A histidine at the end of a helix, with a methionine and an alanine just before it and a helix of charged residues nearby, marks this site on the DUF3168 domain-containing protein of Jeotgalibaca porci. The binder is a nanobody (VHH), numbered sequentially along its chain rather than by an antibody scheme. Every structure and binding outcome here is a computational estimate, and none has been measured.

Target: MTPSNAIFRTLYGLAMAHGDTYDYVPDASAKYPFIYVGEAFNTDTSNSELIGTVSQTIHLYGTRTQRNALDKMAMRIHDDAVKVREAFNYKVRMSAYNDRVVNDNSTATPLLHYVLELEFQYTKRG

Starting nanobody: DVQLQESGGGLVQAGGSLRLSCAASGSISDLNVMGWWRQAPGKEREFVARIYSDGDTYLADSVKGRFTISIDSAENTLALQMNRLKPEDTAVYYCFAFDGQLYWGQGTQVTVSS

Predicted starting complex, target first:
């Protein structure tokens, strides 16, 4: 299993503990708030998937009235992510975290959109 | 590692009630979040409810007002009280807990007859 897929699956499980979770952006019938576990990016510093860094996005979507709910969800996801130490065949630790909040006018209904970026350093178990 | 065991499922008529329990191998007061997901035959799994260590609870809109999630610290169990059951609540109910990774129970069947 690649480091990207290992981190993705682990963070998908984490997200499921916090609400409705998707690996795609659902259609307009989806209920708010929801979580979208998005893109992962691996930087392999060993050229053999032994050591590197994976950056994973997690997206939270809610209505304009759900800002406090989304903020709590972001904090709880971050708190749990800091405690992650294993992802399948990899030992991991969070090395960076950032978030931003945007108003999402890409749909007919204006939304609040939290973008969480979680970076994990990994080493393959040996 | 956390081991989870569900109990309390069964057959009930529409409008009836059931109480699901989930026993954990470790102290549940040390877990950040526990809850329930369900999966009906031929459907995708669906979030039901979660409870945090600080007592905050969240329920899916489809069950809000009918279901209650709670922790019994003395019995070291998570509970899901299900009232006014509907045929669409028929599913396998899975207990979950997150502690560095997501742990699942084996599931308990709930069947609501019309």
């Amino acid at each position: 299993m690649t480091p990207s897929n290992a981190i993705f699956r682990t963070l998908y499980g984490l997200a499921m503990a916090h609400g409705d979770t998707y690996d795609y952006v659902p259609d307009a019938s989806a209920k708010y708030p929801f979580i979208y576990v998005g893109e992962a990016f691996n930087t392999d510093t060993s050229n053999s998937e032994l050591i590197g860094t994976v950056s994973q996005t997690i997206h939270l979507y809610g209505t304009r009235t759900q800002r406090n709910a989304l903020d709590k969800m972001a904090m709880r996801i971050h708190d749990d992510a800091v405690k992650v130490r294993e992802a399948f065949n990899y030992k991991v630790r969070m090395s960076a975290y950032n978030d931003r909040v945007v108003n999402d006018n890409s749909t007919a209904t204006p939304l609040l959109h939290y973008v969480l970026e979680l970076e994990f350093q990994y080493t393959k178990r040996g | 590692d956390v081991q989870l065991q569900e109990s309390g499922g069964g057959l009930v008529q529409a409008g009836g009630s059931l109480r699901l329990s989930c026993a954990a191998s470790g102290s549940i007061s040390d877990l950040n979040v526990m809850g329930w997901w369900r999966q009906a035959p031929g459907k995708e799994r669906e979030f039901v409810a979660r409870i945090y260590s600080d007592g905050d609870t969240y329920l899916a809109d489809s069950v809000k007002g009918r279901f209650t999630i709670s922790i019994d610290s003395a019995e070291n169990t998570l509970a899901l009280q299900m009232n006014r059951l509907k045929p669409e609540d028929t599913a396998v109910y899975y207990c979950f807990a997150f502690d560095g990774q997501l742990y699942w129970g084996q599931g308990t069947q709930v069947t609501v007859s019309s």

In the starting model, the nanobody's framework and CDR3 lie against the target's helical stretch from G13 to A17. CDR2 meets the target's H18, K72 and R76, while CDR1 reaches its D80 and K83. Each trial makes one swap in the baseline, the best design so far.

## Trial 1: Y58→E

Problem: What does Y58→E, an acid for an aromatic in CDR2, do to the design?

Solution: It is predicted to be severely damaging. The tyrosine only grazes the target's K72, and although glutamate might seem a natural partner for lysine, the variant cannot be placed reliably on the target. Losing the ring, or adding charge to an already acidic loop, may be responsible.

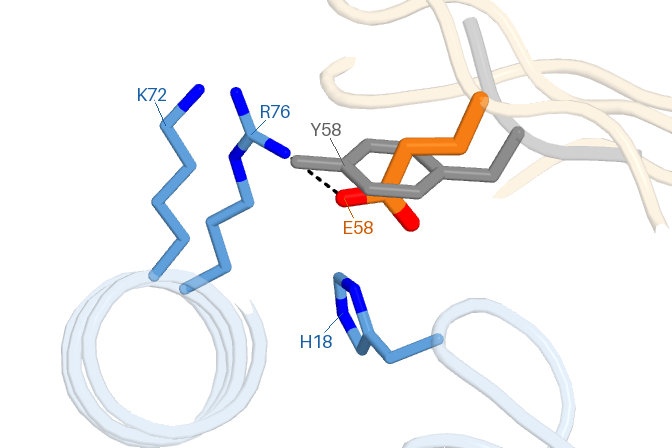
Y58→E near the target's H18, K72 and R76, with the old side chain gray, the new one orange and target residues blue. These views use one predicted model apiece and draw its polar contacts as dashes; only those that persist from model to model count as bonds in the text.

## Trial 2: R50→I

Problem: How does R50→I fare in CDR2?

Solution: It underperforms badly in silico. Arginine lies against the target's H18 and hydrogen-bonds to its backbone, whereas the isoleucine variant has no dependable binding position. A hydrocarbon side chain cannot satisfy a backbone polar group, which may explain the loss.

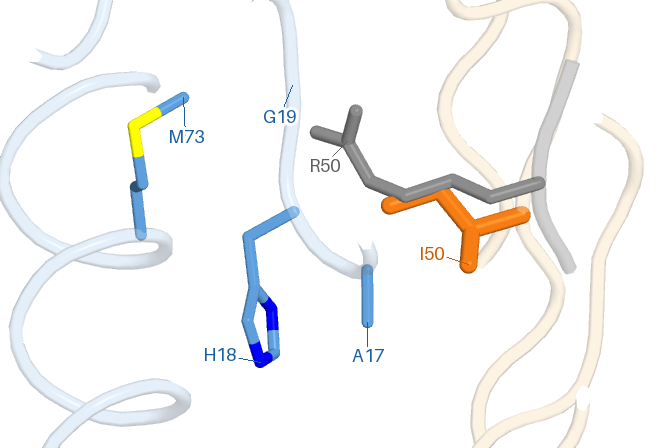
R50→I with the target's A17, H18, G19 and M73.

## Trial 3: L102→T

Problem: What follows from L102→T, which puts a smaller, polar residue in CDR3?

Solution: The swap is predicted to be very damaging. Leucine rests against the target's G13 and M16, and threonine trades that packing for a hydrogen bond to the G13 backbone. The binder's R50 also gains a bond to the target's A17 backbone, and its D56 settles against R76. These gains apparently cannot replace the nonpolar cover.

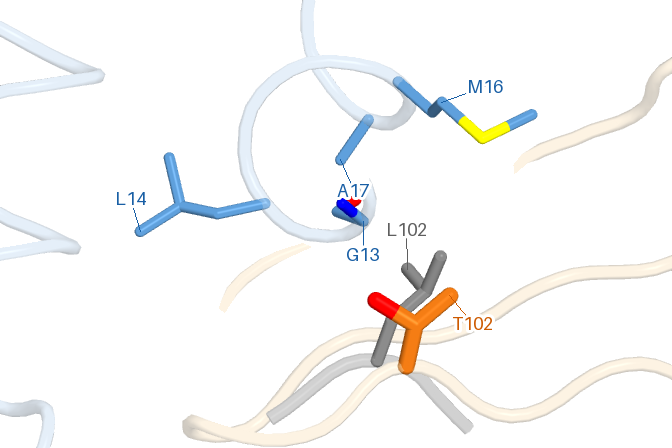
L102→T with the target's G13, L14, M16 and A17.

## Trial 4: N32→S

Problem: What is the effect of shortening a polar CDR1 residue with N32→S?

Solution: The variant outperforms the baseline in silico. Asparagine hydrogen-bonds to the target's D80 and K83, while serine keeps only the D80 bond. The binder's Y58 also gains a hydrogen bond to the target's R76. A compact hydroxyl may serve the aspartate while letting the loops seat better. S32 joins the baseline.

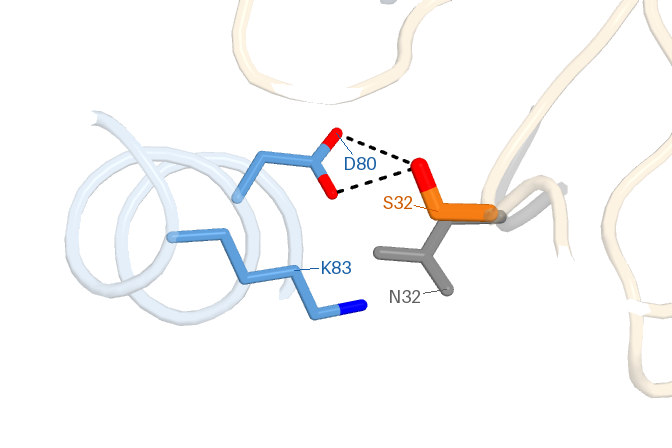
N32→S with the target's D80 and K83.

## Trial 5: S32→Y

Problem: With S32→Y, how does a hydroxyl carried on a ring compare?

Solution: It is predicted to be severely damaging. Serine bonds to the target's D80, but the tyrosine variant yields no trustworthy complex. Its hydroxyl sits much farther from the backbone, and the ring probably needs more room than is available.

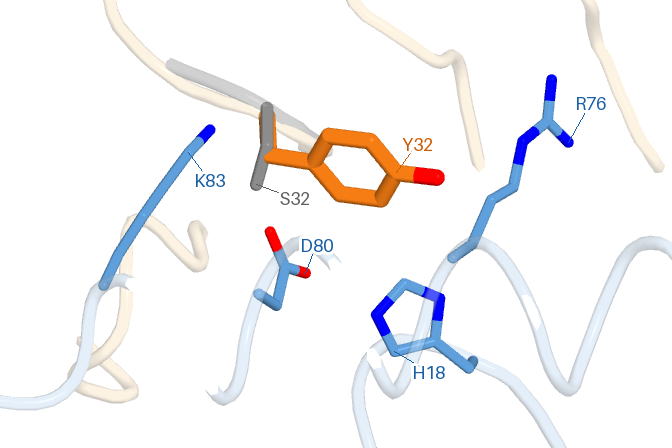
S32→Y, laid onto the earlier design's pose, with the target's H18, R76, D80 and K83.

## Trial 6: L102→Q

Problem: What does the longer polar side chain of L102→Q bring to CDR3?

Solution: This variant underperforms in silico. Like threonine, glutamine bonds to the target's G13 backbone and gives up leucine's packing on G13 and M16. The binder's D99 gains a salt bridge with K83, but its W37 loses a bond to the M16 backbone and its W104 leaves M16. Both swaps suggest that this patch prefers a nonpolar partner.

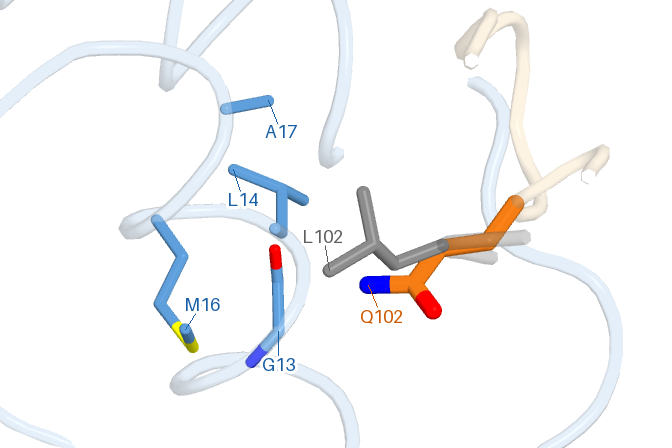
L102→Q with the target's G13, L14, M16 and A17.

## Trial 7: L31→F

Problem: What happens when L31→F places an aromatic ring in CDR1?

Solution: The swap is predicted to be advantageous. Neither residue makes lasting contact with the target, and the binder's Y58 even loses its bond to R76, so the contacts do not explain the gain. An effect on loop shape is one possibility. F31 is carried forward alongside S32.

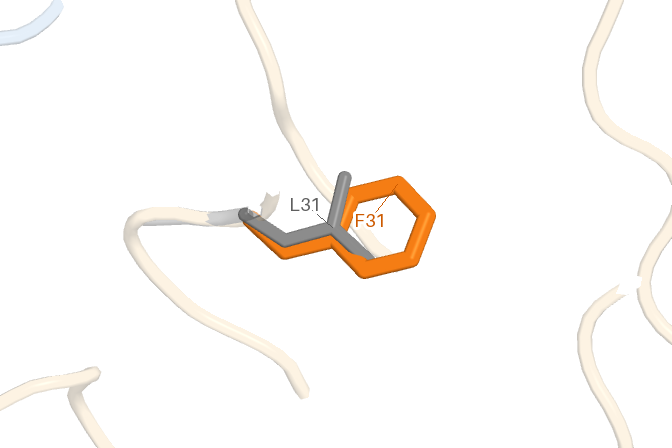
L31→F, with no target residue close enough to be drawn.

## Trial 8: Y52→W

Problem: How does the interface respond to a larger CDR2 ring, Y52→W?

Solution: The swap is predicted to be tolerated, with little net change. Tryptophan, like tyrosine, hydrogen-bonds to the target's H18 and lies against H18 and R76. The binder's V33 closes on A17 and H18, and its R50 shifts its backbone bond from H18 to M16. Meanwhile, the binder's W37 loses its bond to M16 and W104 its packing there. These changes seem to cancel, and Y52 stays.

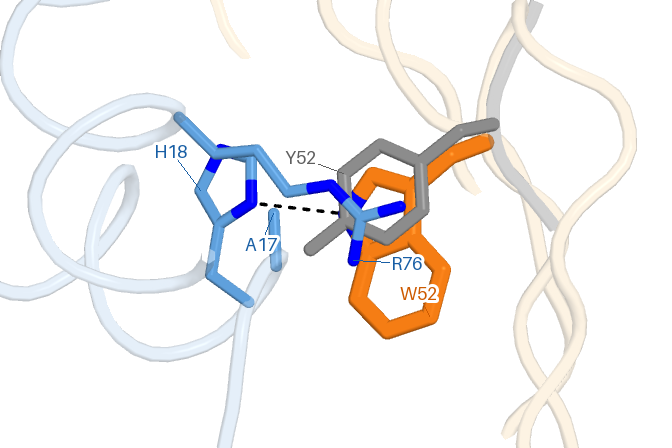
Y52→W with the target's A17, H18 and R76.

## Trial 9: V33→L

Problem: What difference does one more carbon make in CDR1, with V33→L?

Solution: The variant falls far below the baseline in silico. Both residues only brush the target's A17, H18 and D80, but their neighbors rearrange. The binder's F47 gains packing with A17 and H18, and its Y52 bonds to D80. However, S32 loses its D80 bond and R50 loses its hold on H18. The extra bulk plausibly displaces these useful contacts.

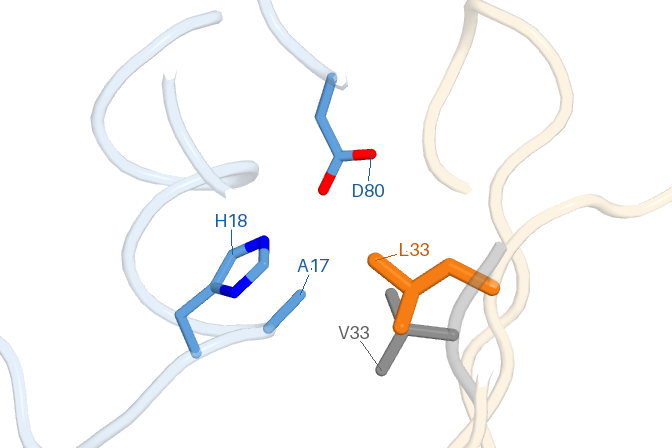
V33→L with the target's A17, H18 and D80.

## Trial 10: S32→D

Problem: What does a negative charge do in CDR1, with S32→D?

Solution: It is predicted to be damaging. Aspartate lies against the target's D80 and K83 and forms a salt bridge with the lysine. It also puts a like charge beside D80, where serine offers a hydrogen bond. That repulsion probably outweighs the bridge.

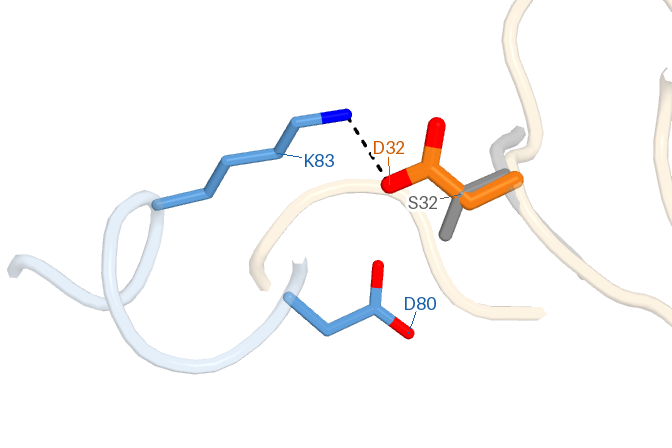
S32→D with the target's D80 and K83.

## Trial 11: S32→A

Problem: How much does removing the hydroxyl with S32→A matter?

Solution: In silico, the variant underperforms by a wide margin. Alanine merely skims the target's D80 and K83, and the hydrogen bond to D80 is gone. Since alanine is close to serine in size, smallness alone seems insufficient here.

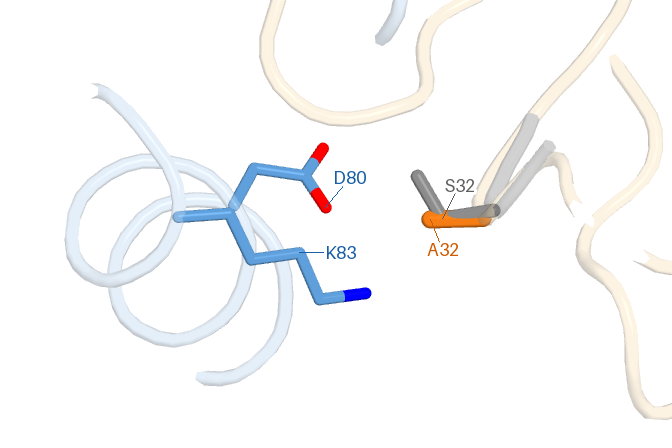
S32→A with the target's D80 and K83.

## Trial 12: D54→E

Problem: What comes of lengthening a CDR2 acid with D54→E?

Solution: The swap is predicted to be tolerated, leaving the design about level. Either acid forms a salt bridge with the target's R76, and the binder's Y58 regains its bond to that arginine. A flexible arginine can presumably accommodate either length. The baseline keeps D54.

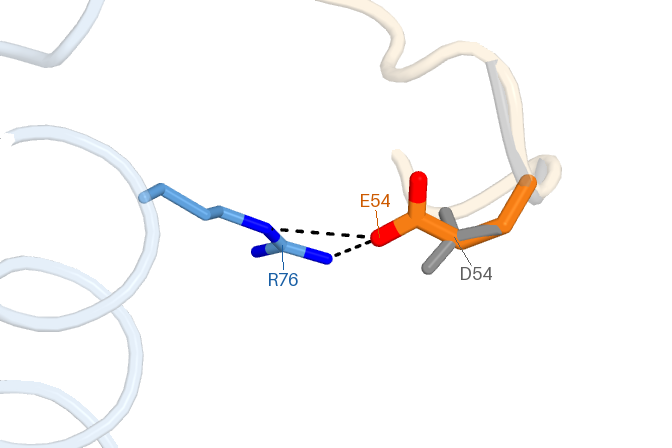
D54→E with the target's R76.

## Trial 13: S32→V

Problem: Where does S32→V, a small branched hydrocarbon in CDR1, leave the design?

Solution: Severe damage is predicted. The variant has no credible placement on the target, and valine cannot reproduce serine's bond to D80. Taken together, the swaps here suggest a need for a short, uncharged hydrogen-bond donor.

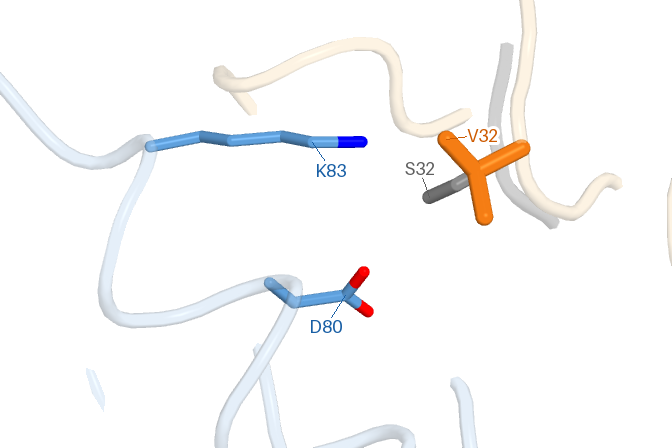
S32→V with the target's D80 and K83.

## Trial 14: Y58→F

Problem: What happens when Y58→F takes the hydroxyl off this CDR2 ring?

Solution: The variant is about even with the baseline in silico. Phenylalanine makes the same glancing contact with the target's K72 as tyrosine. The hydroxyl therefore looks dispensable, and the glutamate result suggests that an uncharged ring is what counts. Y58 stays.

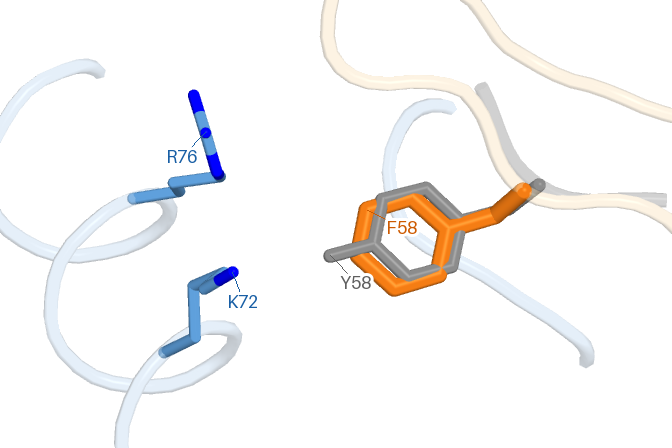
Y58→F with the target's K72 and R76.

## Trial 15: R50→N

Problem: How does R50→N, a short amide for a long cation, fare in CDR2?

Solution: It is predicted to be advantageous. Asparagine gives up arginine's contacts with the target's H18 and bonds to the A17 backbone instead. The binder's F47 now rests against H18, and its Y58 against M73. The shorter side chain may let those rings approach while keeping a backbone bond that isoleucine cannot make. N50 joins F31 and S32 in the baseline.

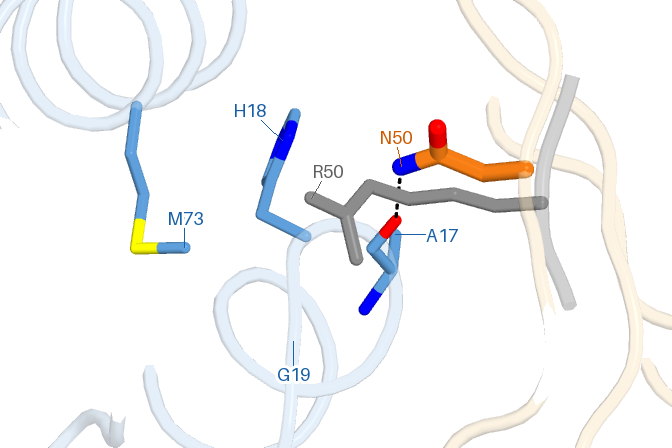
R50→N with the target's A17, H18, G19 and M73.

## Trial 16: F98→V

Problem: What results from trimming a CDR3 ring with F98→V?

Solution: The variant underperforms the baseline in silico. Valine still meets the target's L14 and D80, as phenylalanine does, but the binder's Y58 loses its contact with M73. The smaller side chain probably fills the space between the helices less fully.

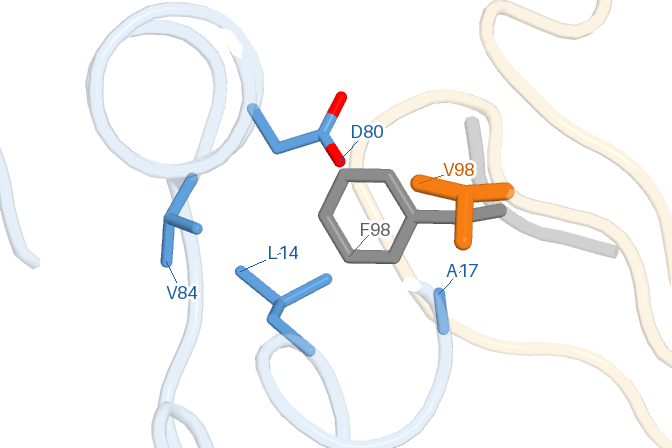
F98→V with the target's L14, A17, D80 and V84.

## Trial 17: V33→A

Problem: What does a smaller CDR1 side chain do, with V33→A?

Solution: The swap is predicted to be damaging. Valine's light touch on the target's A17, H18 and D80 disappears, although the binder's F98 gains packing with A17 and its L102 with M16. With leucine also unfavorable, valine seems to be the size that fills this space without crowding it.

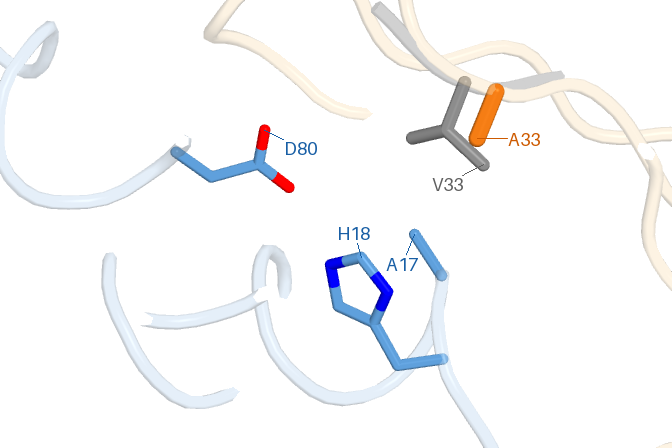
V33→A with the target's A17, H18 and D80.

## Trial 18: F96→W

Problem: What is the result of enlarging a CDR3 ring with F96→W?

Solution: It underperforms heavily in silico. Both rings sit against the target's A17, so the contacts do not account for the drop. The larger indole may fit poorly over such a small side chain.

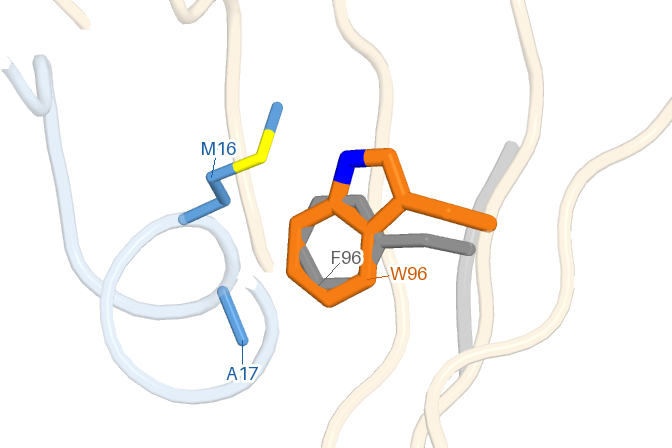
F96→W with the target's M16 and A17.

## The best design

The best design comes from trial 15 and carries L31→F, N32→S and R50→N. It far outperforms the starting nanobody in silico, and its interface is modelled with confidence.

Final nanobody: DVQLQESGGGLVQAGGSLRLSCAASGSISDFSVMGWWRQAPGKEREFVANIYSDGDTYLADSVKGRFTISIDSAENTLALQMNRLKPEDTAVYYCFAFDGQLYWGQGTQVTVSS

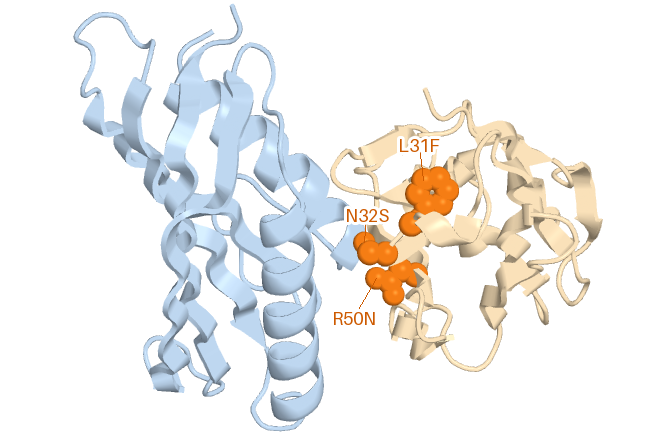
The whole final complex, with the target pale blue, the binder pale orange and side chains that differ from the start as orange spheres.

## What this target wants

Over the target's G13 to A17, the predictions favor well-fitted nonpolar side chains: the binder's L102 on G13, F96 on A17, and F98 on L14 and D80. Framework residues W37, R45 and W104 surround the target's M16, while F47 covers H18 to D20 and E44 bonds to Y24, though none of these framework positions is varied here.

Around the target's H18, the predictions favor a short polar N50 bonded to the A17 backbone and an aromatic hydrogen-bond donor, Y or W, at binder position 52. Position 58, beside the target's M73, suits Y and, in an earlier baseline, F.

On the charged helix, the favored arrangement has binder acids at 54 (D or E) and 56 facing the target's R76, with D56 also reaching K72, and serine at 32 bonding to D80. Valine suits binder position 33, and phenylalanine is preferred to leucine at 31 for reasons that remain unclear.

The predictions disfavor bulky, nonpolar or acidic residues at binder position 32, isoleucine at 50, glutamate at 58, polar residues at 102, a larger ring at 96, a smaller side chain at 98, and either growing or shrinking 33. A new hydrogen bond or salt bridge is no guarantee of better predicted binding when it costs packing or brings like charges together.